User: The target is a DUF3253 domain-containing protein from Limnobacter, possibly a single domain of it, and the binder is a nanobody.

Target sequence: MNSADIDLPNAILTLLAQRRAGASICPSEVARQVGGADWRSWMEPVRQAGRQLAQEGRLRVTQKDATLDPTKPWHGAIRFRLPD

Starting nanobody: EVQLVESGGGLVQPGGSLRLSCTTSTSISSLYAVGWYRQAPGKQRELVASILSDGNTYYADSMKGRFTISRDNARNTVFLEMNNLTTEDTAVYYCNALRWISRTKVGRYWGQGTQVTVSS

Predicted complex (target, then binder):
Amino acid sequence: MNSADIDLPNAILTLLAQRRAGASICPSEVARQVGGADWRSWMEPVRQAGRQLAQEGRLRVTQKDATLDPTKPWHGAIRFRLPD
Amino acid sequence: EVQLVESGGGLVQPGGSLRLSCTTSTSISSLYAVGWYRQAPGKQRELVASILSDGNTYYADSMKGRFTISRDNARNTVFLEMNNLTTEDTAVYYCNALRWISRTKVGRYWGQGTQVTVSS
């Protein structure tokens, strides 16, 4: 409620760690956890954090079961998952 | 650190209008998002509206059509225009800002709030 620095990579990885092995999450699940009703303001920050994690090999970003290249533009709905 | 100061609250009759202001200590062009929340007695703080750096605005469903969020970059101020107020709008209104700290960290900042009271 007061001022805080929000570590979005940690928020993503923490939420995934709470799910079953092999589960995926939507970026909006992270955005809602950190931003509540203001989740839309958090969508781009969360997507950017997910891209950074994927570039570091700490996250896998998928779309329709295909793993996306984190160095290229993404279009449409994506999901976050732990690496294989 | 970003400091936020709200003003413009007060007492208004049902059906009336108010304009709230939130002045920021840093350029608002450097803030990723600025928004308004409110908290009525005995209730949880709830989103009213937000405006992002790209100009996109978002409103809670119950406020849509009555409230307008806008910004004036030259004055480092975000406004909330509130029309057709009812007693259900009585609350403390808080300004909120999000700021990029790094590529993956976001700072979230709150003002002290301004009271809006809708009463006949």
């Amino acid at each position: 409620m007061n001022s805080a620095d929000i570590d979005l990579p940690n928020a993503i990885l923490t939420l995934l760690a709470q799910r079953r092995a092999g589960a995926s999450i939507c970026p909006s699940e992270v955005a809602r956890q950190v931003g509540g009703a203001d989740w839309r303001s958090w969508m781009e920050p969360v997507r950017q954090a997910g891209r950074q994690l994927a570039q570091e090999g700490r996250l896998r970003v998928t779309q329709k079961d295909a793993t996306l290249d984190p160095t290229k533009p993404w279009h449409g709905a994506i999901r976050f998952r732990l690496p294989d | 650190e970003v400091q936020l100061v709200e003003s413009g609250g007060g007492l208004v009759q049902p059906g009336g209008s108010l304009r709230l202001s939130c002045t920021t200590s840093t350029s608002i062009s450097s803030l990723y998002a600025v928004g308004w929340y409110r908290q009525a007695p005995g209730k949880q703080r709830e989103l009213v509206a937000s405006i992002l750096s790209d100009g996109n605005t978002y409103y809670a469903d119950s406020m849509k059509g009555r409230f307008t969020i806008s910004r004036d970059n030259a004055r480092n101020t975000v406004f909330l225009e509130m029309n057709n107020l009812t007693t259900e709008d009585t609350a403390v209104y808080y300004c909120n800002a999000l700021r990029w700290i790094s590529r993956t960290k976001v700072g979230r900042y709150w003002g002290q709030g301004t009271q809006v009271t809708v009463s006949s």

Where does the nanobody sit?

Reply: Its CDR3 runs along the target's N-terminal strand, Ala4 to Asp7, and meets a helical surface that includes Trp42, Pro45 and Gln52. CDR1, CDR2 and the framework cover the neighboring target residues Ala37 to Ser41. Numbering is sequential along each chain, not an antibody scheme. All structures and binding changes here are computed from modelled interfaces, not measured.

User: What happens with glycine in place of the nanobody's Tyr32, in CDR1?

Reply: This design is predicted to bind worse than the start. Tyrosine rests against the target's Ser41 and Pro45 and hydrogen-bonds to the Ser41 backbone. Glycine yields no reliable model of the complex, perhaps because it has no side chain to cover that surface.

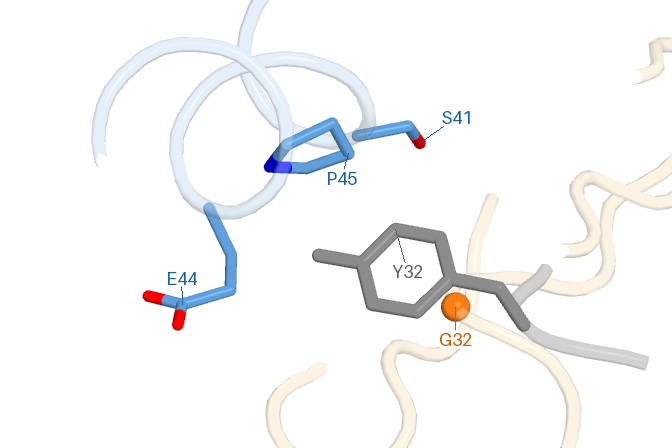
Glycine in place of Tyr32 near the target's Ser41, Glu44 and Pro45, with the old side chain gray, the new residue orange and target residues blue. The close-ups each come from a single predicted structure, whose polar contacts are dashed; a bond that most other predictions lack is treated as absent in the text.

User: And tryptophan in place of Lys105, in CDR3?

Reply: Predicted binding is improved, making this the current lead. Lysine touches only the target's Asp7, whereas tryptophan lies across Asp5, Ile6 and Asp7 and hydrogen-bonds to Asp7. Its broad ring probably covers the strand better than a flexible lysine, even without a complementary charge. Elsewhere, the nanobody's Tyr94 reaches the target's Met1, and Tyr32 loses contact with Ser41.

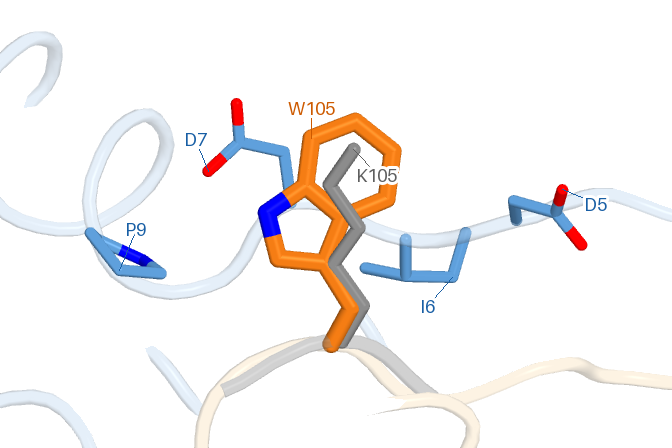
Tryptophan in place of Lys105, beside the target's Asp5, Ile6 and Asp7.

User: On that lead, how about isoleucine in place of Leu98, in CDR3?

Reply: The calculation strongly disfavors it. Leucine sits against the target's Trp42, and with isoleucine the nanobody cannot be placed with confidence. The two are isomers, so shape is the likely issue.

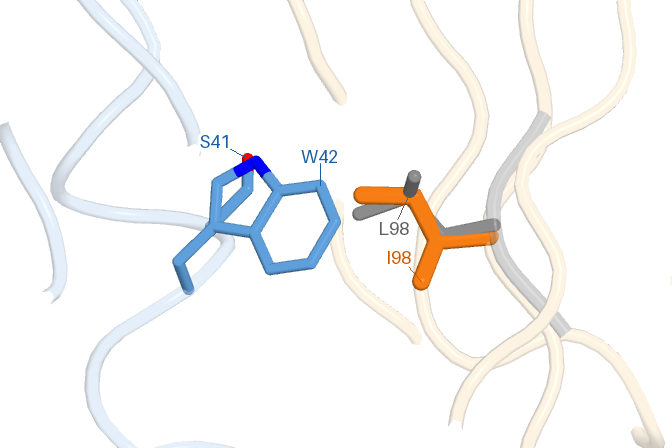
Isoleucine in place of Leu98, near the target's Ser41 and Trp42.

User: Valine in place of Leu98?

Reply: It is far inferior by the score, again without a dependable model. Like isoleucine, valine branches right next to the backbone, which may prevent it from meeting the target's Trp42 as leucine does.

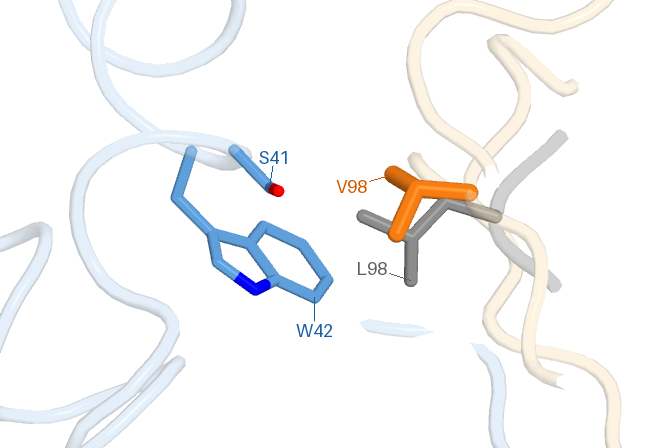
Valine in place of Leu98, near the target's Ser41 and Trp42.

User: What about glycine in place of Val106, also in CDR3?

Reply: It is predicted to bind much worse. Valine pairs its backbone with the target's Ile6 while its side chain presses on Trp42 and Pro45. Glycine leaves the placement uncertain, plausibly because it removes that hydrophobic anchor and loosens the strand.

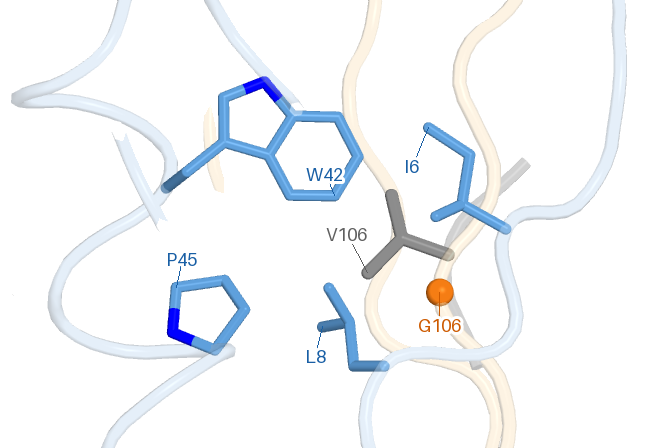
Glycine in place of Val106, among the target's Ile6, Leu8, Trp42 and Pro45.

User: Methionine in place of nearby Thr104?

Reply: Predicted binding is sharply reduced. Both residues form a backbone hydrogen bond with the target's Leu8 and touch Pro9, Ala49 and Gln52, so the contacts leave the drop unexplained.

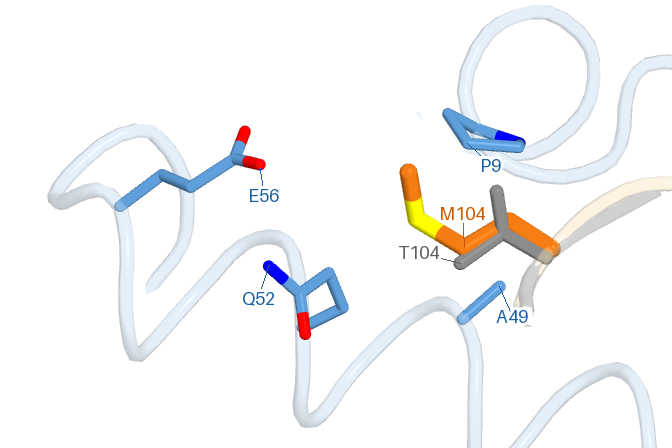
Methionine in place of Thr104, near the target's Pro9, Ala49 and Gln52.

User: Glutamate in place of Arg108, late in CDR3?

Reply: The calculation disfavors this swap. Backbone pairing with the target's Ala4 survives, but the hydrogen bond to the Val34 backbone disappears. Arginine can donate to a backbone carbonyl and a charged glutamate cannot, which may contribute.

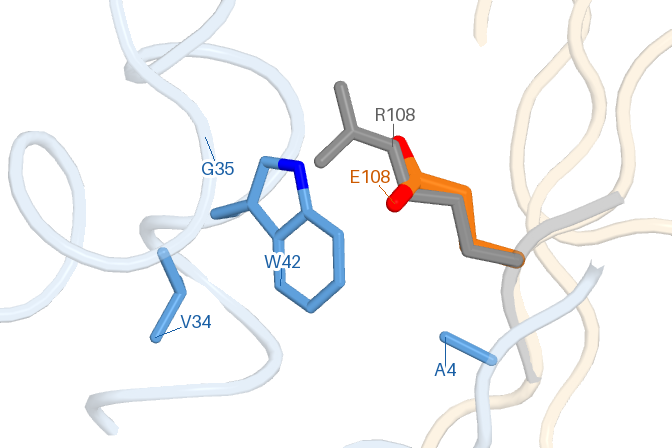
Glutamate in place of Arg108, near the target's Ala4, Val34 and Trp42.

User: Histidine in place of its neighbor Tyr109?

Reply: This design is superior by the score and becomes the current lead, keeping Trp105. Either ring leans on the target's Ser3. The nanobody's Tyr32 regains its hydrogen bond to the Ser41 backbone, while Tyr94 leaves Met1. A smaller polar ring may suit this spot, though the local contact shows no clear cause.

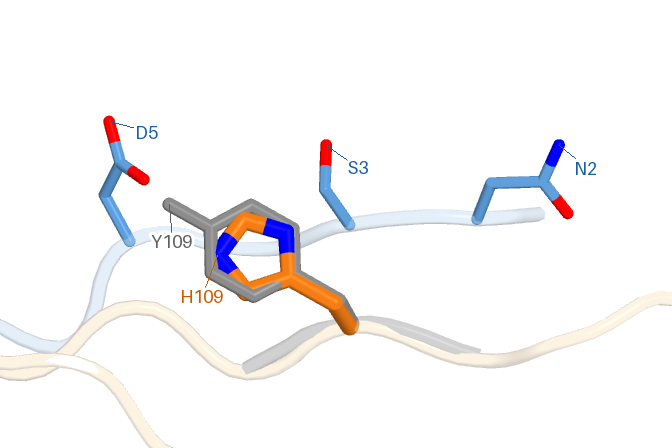
Histidine in place of Tyr109, beside the target's Asn2, Ser3 and Asp5.

User: From there, lysine in place of Arg108?

Reply: It is predicted to bind far worse. Backbone pairing with the target's Ala4 remains, but the nanobody's Tyr32 loses its bond to Ser41. Since lysine is also positive, arginine's flat guanidinium group probably offers something beyond charge.

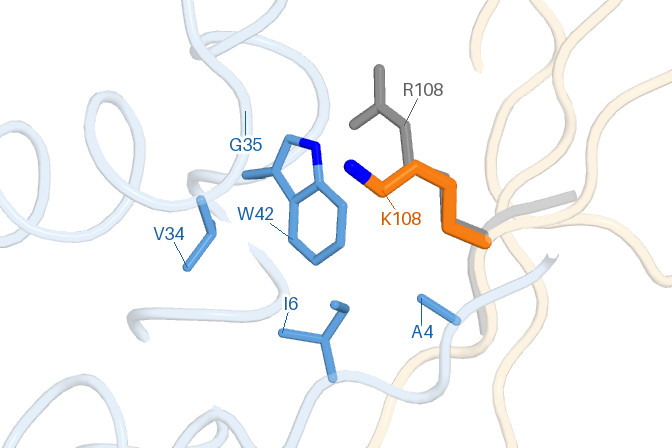
Lysine in place of Arg108, near the target's Ala4, Val34 and Trp42.

User: Asparagine in place of Ile101, in CDR3?

Reply: The swap is heavily disfavored by the calculation. Isoleucine rests on the target's Asp5, which asparagine only grazes. The nanobody's Arg103 and Thr104 lose backbone hydrogen bonds to Gln48 and Leu8, respectively. Its Tyr32 shifts from the target's Ser41 to Gln48, and its Ala33 meets Ser41. This rearrangement suggests that isoleucine's hydrophobic bulk helps seat the loop.

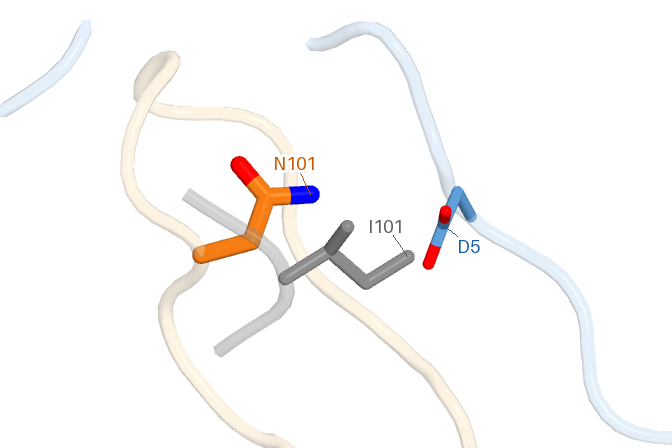
Asparagine in place of Ile101, beside the target's Asp5.

User: Isoleucine in place of Gly107, in the same loop?

Reply: Predicted binding is greatly reduced, and no trustworthy complex emerges. Glycine just skims the target's Ala4 and Asp5, but it lies between nanobody residues that pair with the target's strand, where a side chain may not fit.

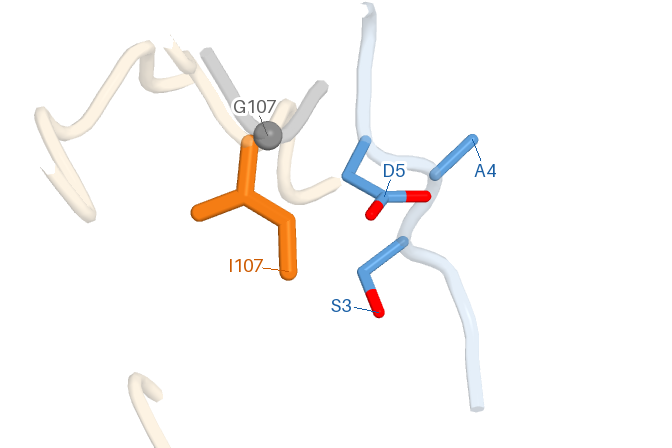
Isoleucine in place of Gly107, near the target's Ser3, Ala4 and Asp5.

User: Aspartate in place of Gly107?

Reply: That is far inferior by the score, with the placement again unresolved. Besides adding bulk, aspartate could bring a negative charge close to the target's Asp5.

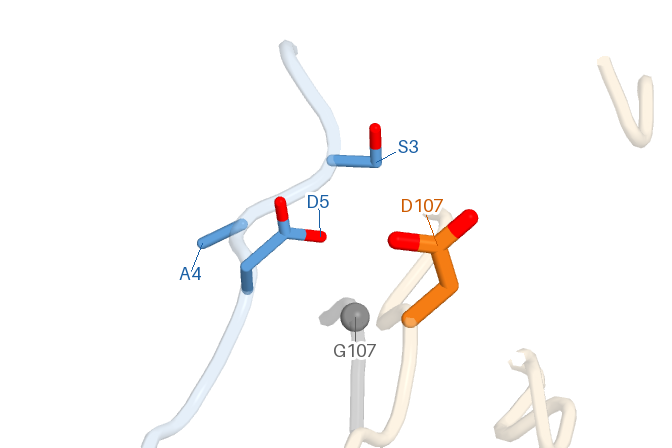
Aspartate in place of Gly107, near the target's Ser3, Ala4 and Asp5.

User: What about isoleucine in place of Leu98, now with His109 present?

Reply: It is predicted to bind much worse here too. This time isoleucine is modelled against the target's Trp42, as leucine is. The nanobody's Val106 gains contact with Ile6 and Leu8, but Thr104 loses its backbone bond to Leu8, so the altered branching may shift the loop.

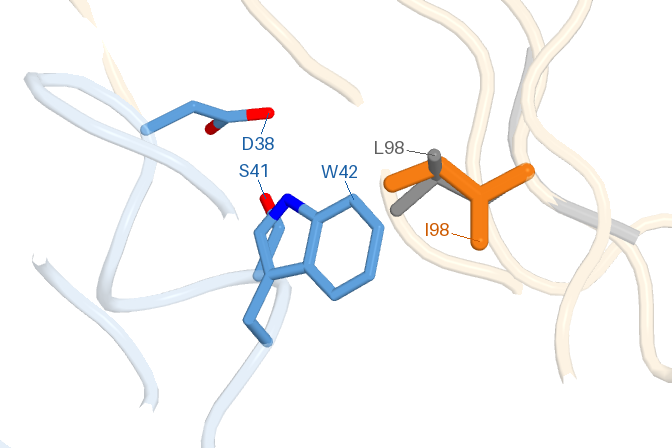
Isoleucine in place of Leu98, near the target's Asp38, Ser41 and Trp42.

User: Phenylalanine in place of Ser50, in CDR2?

Reply: The calculation disfavors it by a wide margin. In the current lead, serine hydrogen-bonds to the target's Asp38 and Ser41. Phenylalanine gives no convincing arrangement, probably because its ring cannot make those bonds and crowds a polar spot.

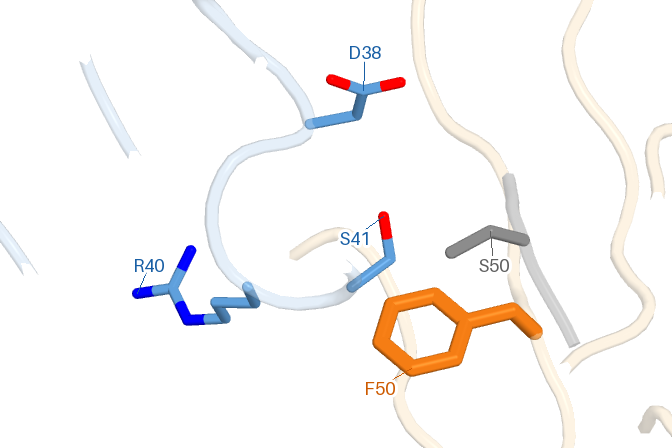
Phenylalanine in place of Ser50, near the target's Asp38, Arg40 and Ser41.

User: Back in CDR1, phenylalanine in place of Tyr32?

Reply: Predicted binding is substantially reduced. The ring still touches the target's Pro45, but without the hydroxyl the bond to the Ser41 backbone goes. The nanobody's Arg103 and Trp105 also lose hydrogen bonds to Gln48 and Asp7, respectively, so the effect seems to spread into CDR3.

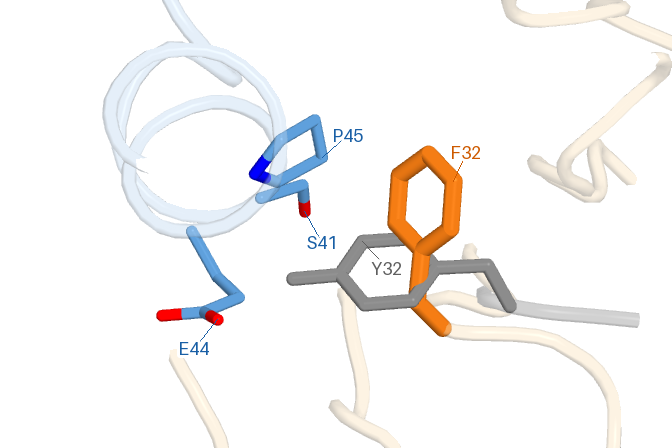
Phenylalanine in place of Tyr32, near the target's Ser41, Glu44 and Pro45.

User: And leucine in place of Tyr32?

Reply: It is predicted to bind better, and joins Trp105 and His109 in the current lead. Leucine keeps the contact with the target's Pro45 and, like phenylalanine, gives up the Ser41 bond, so that bond appears dispensable. The nanobody's Leu98 now touches Ser41, although Arg103 and Thr104 lose their backbone bonds to Gln48 and Leu8. A compact aliphatic group may fit better than a ring, but the contacts do not fully account for the gain.

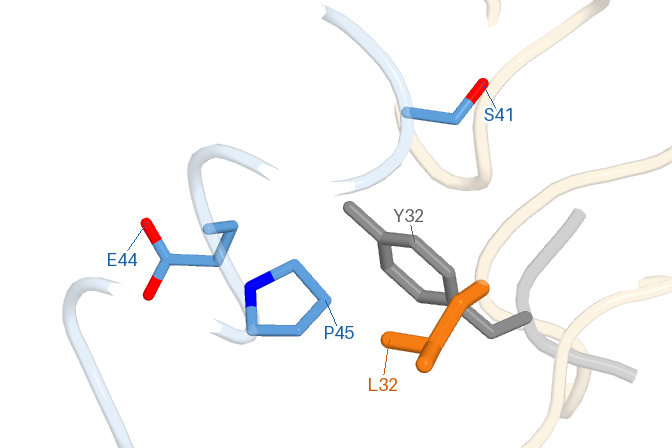
Leucine in place of Tyr32, near the target's Ser41, Glu44 and Pro45.

User: What if lysine returns in place of Trp105?

Reply: The design is far inferior by the score. Lysine touches only the target's Asp7, losing the hydrogen bond to it and the coverage of Asp5 and Ile6. The nanobody's Thr104 recovers its backbone bond to Leu8, but that apparently cannot make up for the ring.

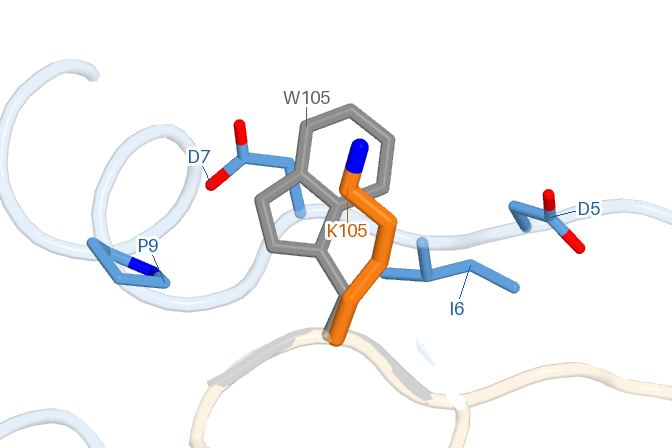
Lysine in place of Trp105, beside the target's Asp5, Ile6 and Asp7.

User: Threonine in place of Gly107?

Reply: It is strongly disfavored by the calculation. Where glycine makes only glancing contact, threonine presses on the target's Asp5 and hydrogen-bonds to Ser3, Asp5 and the Ala4 backbone. However, the nanobody's Arg108 loses its bond to the Val34 backbone. Together with isoleucine and aspartate, this suggests that a side chain here disturbs the loop's fit, even when it adds bonds.

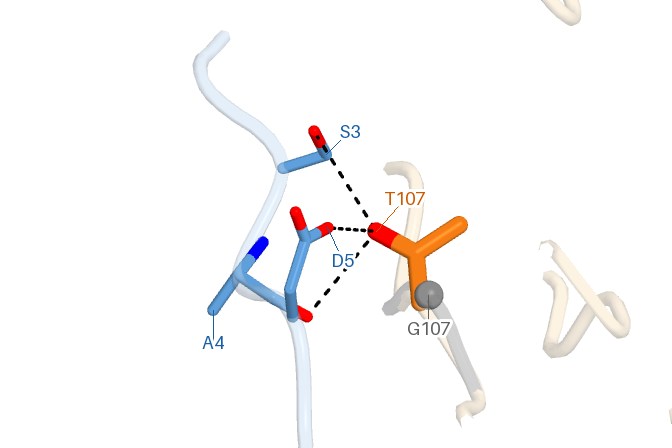
Threonine in place of Gly107, near the target's Ser3, Ala4 and Asp5.

User: Tyrosine in place of Thr104?

Reply: It is predicted to bind worse. Tyrosine keeps the contacts with the target's Pro9, Ala49 and Gln52, reaches Gln48, and hydrogen-bonds to Gln52 and the Leu8 backbone. But the nanobody's Val106 comes away from Pro45. As with methionine, a longer side chain may sit less comfortably than threonine.

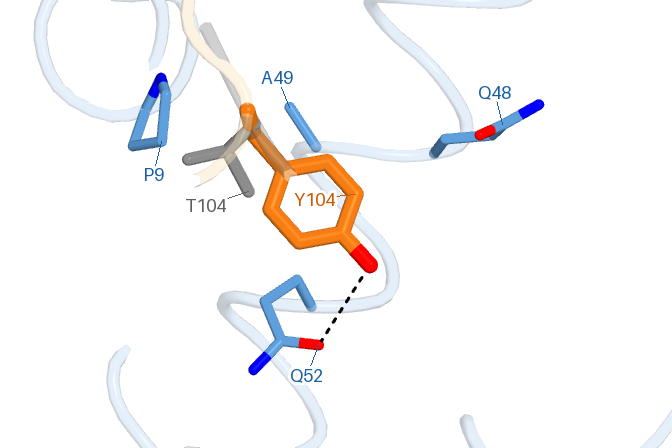
Tyrosine in place of Thr104, near the target's Pro9, Gln48, Ala49 and Gln52.

User: Which design comes out best overall?

Reply: The one with leucine in place of Tyr32, tryptophan in place of Lys105 and histidine in place of Tyr109. It is predicted to bind far better than the start, with a confidently modelled interface.

Final nanobody: EVQLVESGGGLVQPGGSLRLSCTTSTSISSLLAVGWYRQAPGKQRELVASILSDGNTYYADSMKGRFTISRDNARNTVFLEMNNLTTEDTAVYYCNALRWISRTWVGRHWGQGTQVTVSS

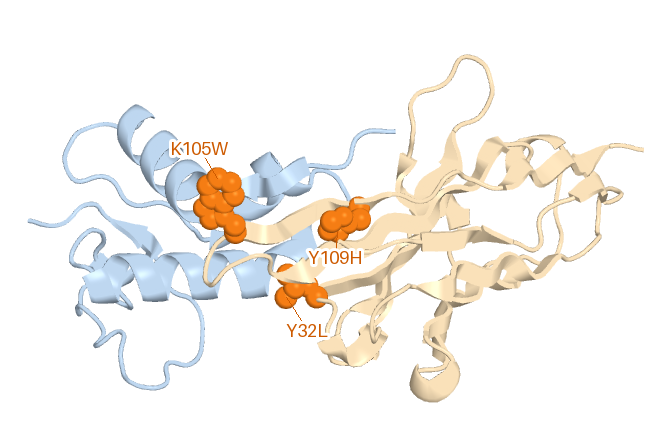
The whole final complex, with the target pale blue, the nanobody pale orange and the side chains that differ from the start as orange spheres.

User: So what does this target want from a binder?

Reply: The predictions favor a CDR3 that pairs with the target's Ala4 and Ile6 through the backbones of Arg108 and Val106, with glycine between them. Along that strand they favor a broad tryptophan at nanobody position 105, hydrophobic Ile101 against Asp5, and histidine over tyrosine at 109. Arginine at 108 can also reach the target's Val34 backbone.

The target's Trp42 and Pro45 are best covered by aliphatic side chains: the nanobody's Leu98, Val106 and Leu32. Small polar residues suit nanobody position 50, beside the target's Asp38, and position 104, beside Pro9, Ala49 and Gln52.

The calculations argue against side chains at nanobody position 107, branching next to the backbone at 98, bulk at 50 or 104, glycine at 32 or 106, and even the conservative-looking phenylalanine at 32 or lysine at 108. Extra hydrogen bonds alone do not ensure better predicted binding.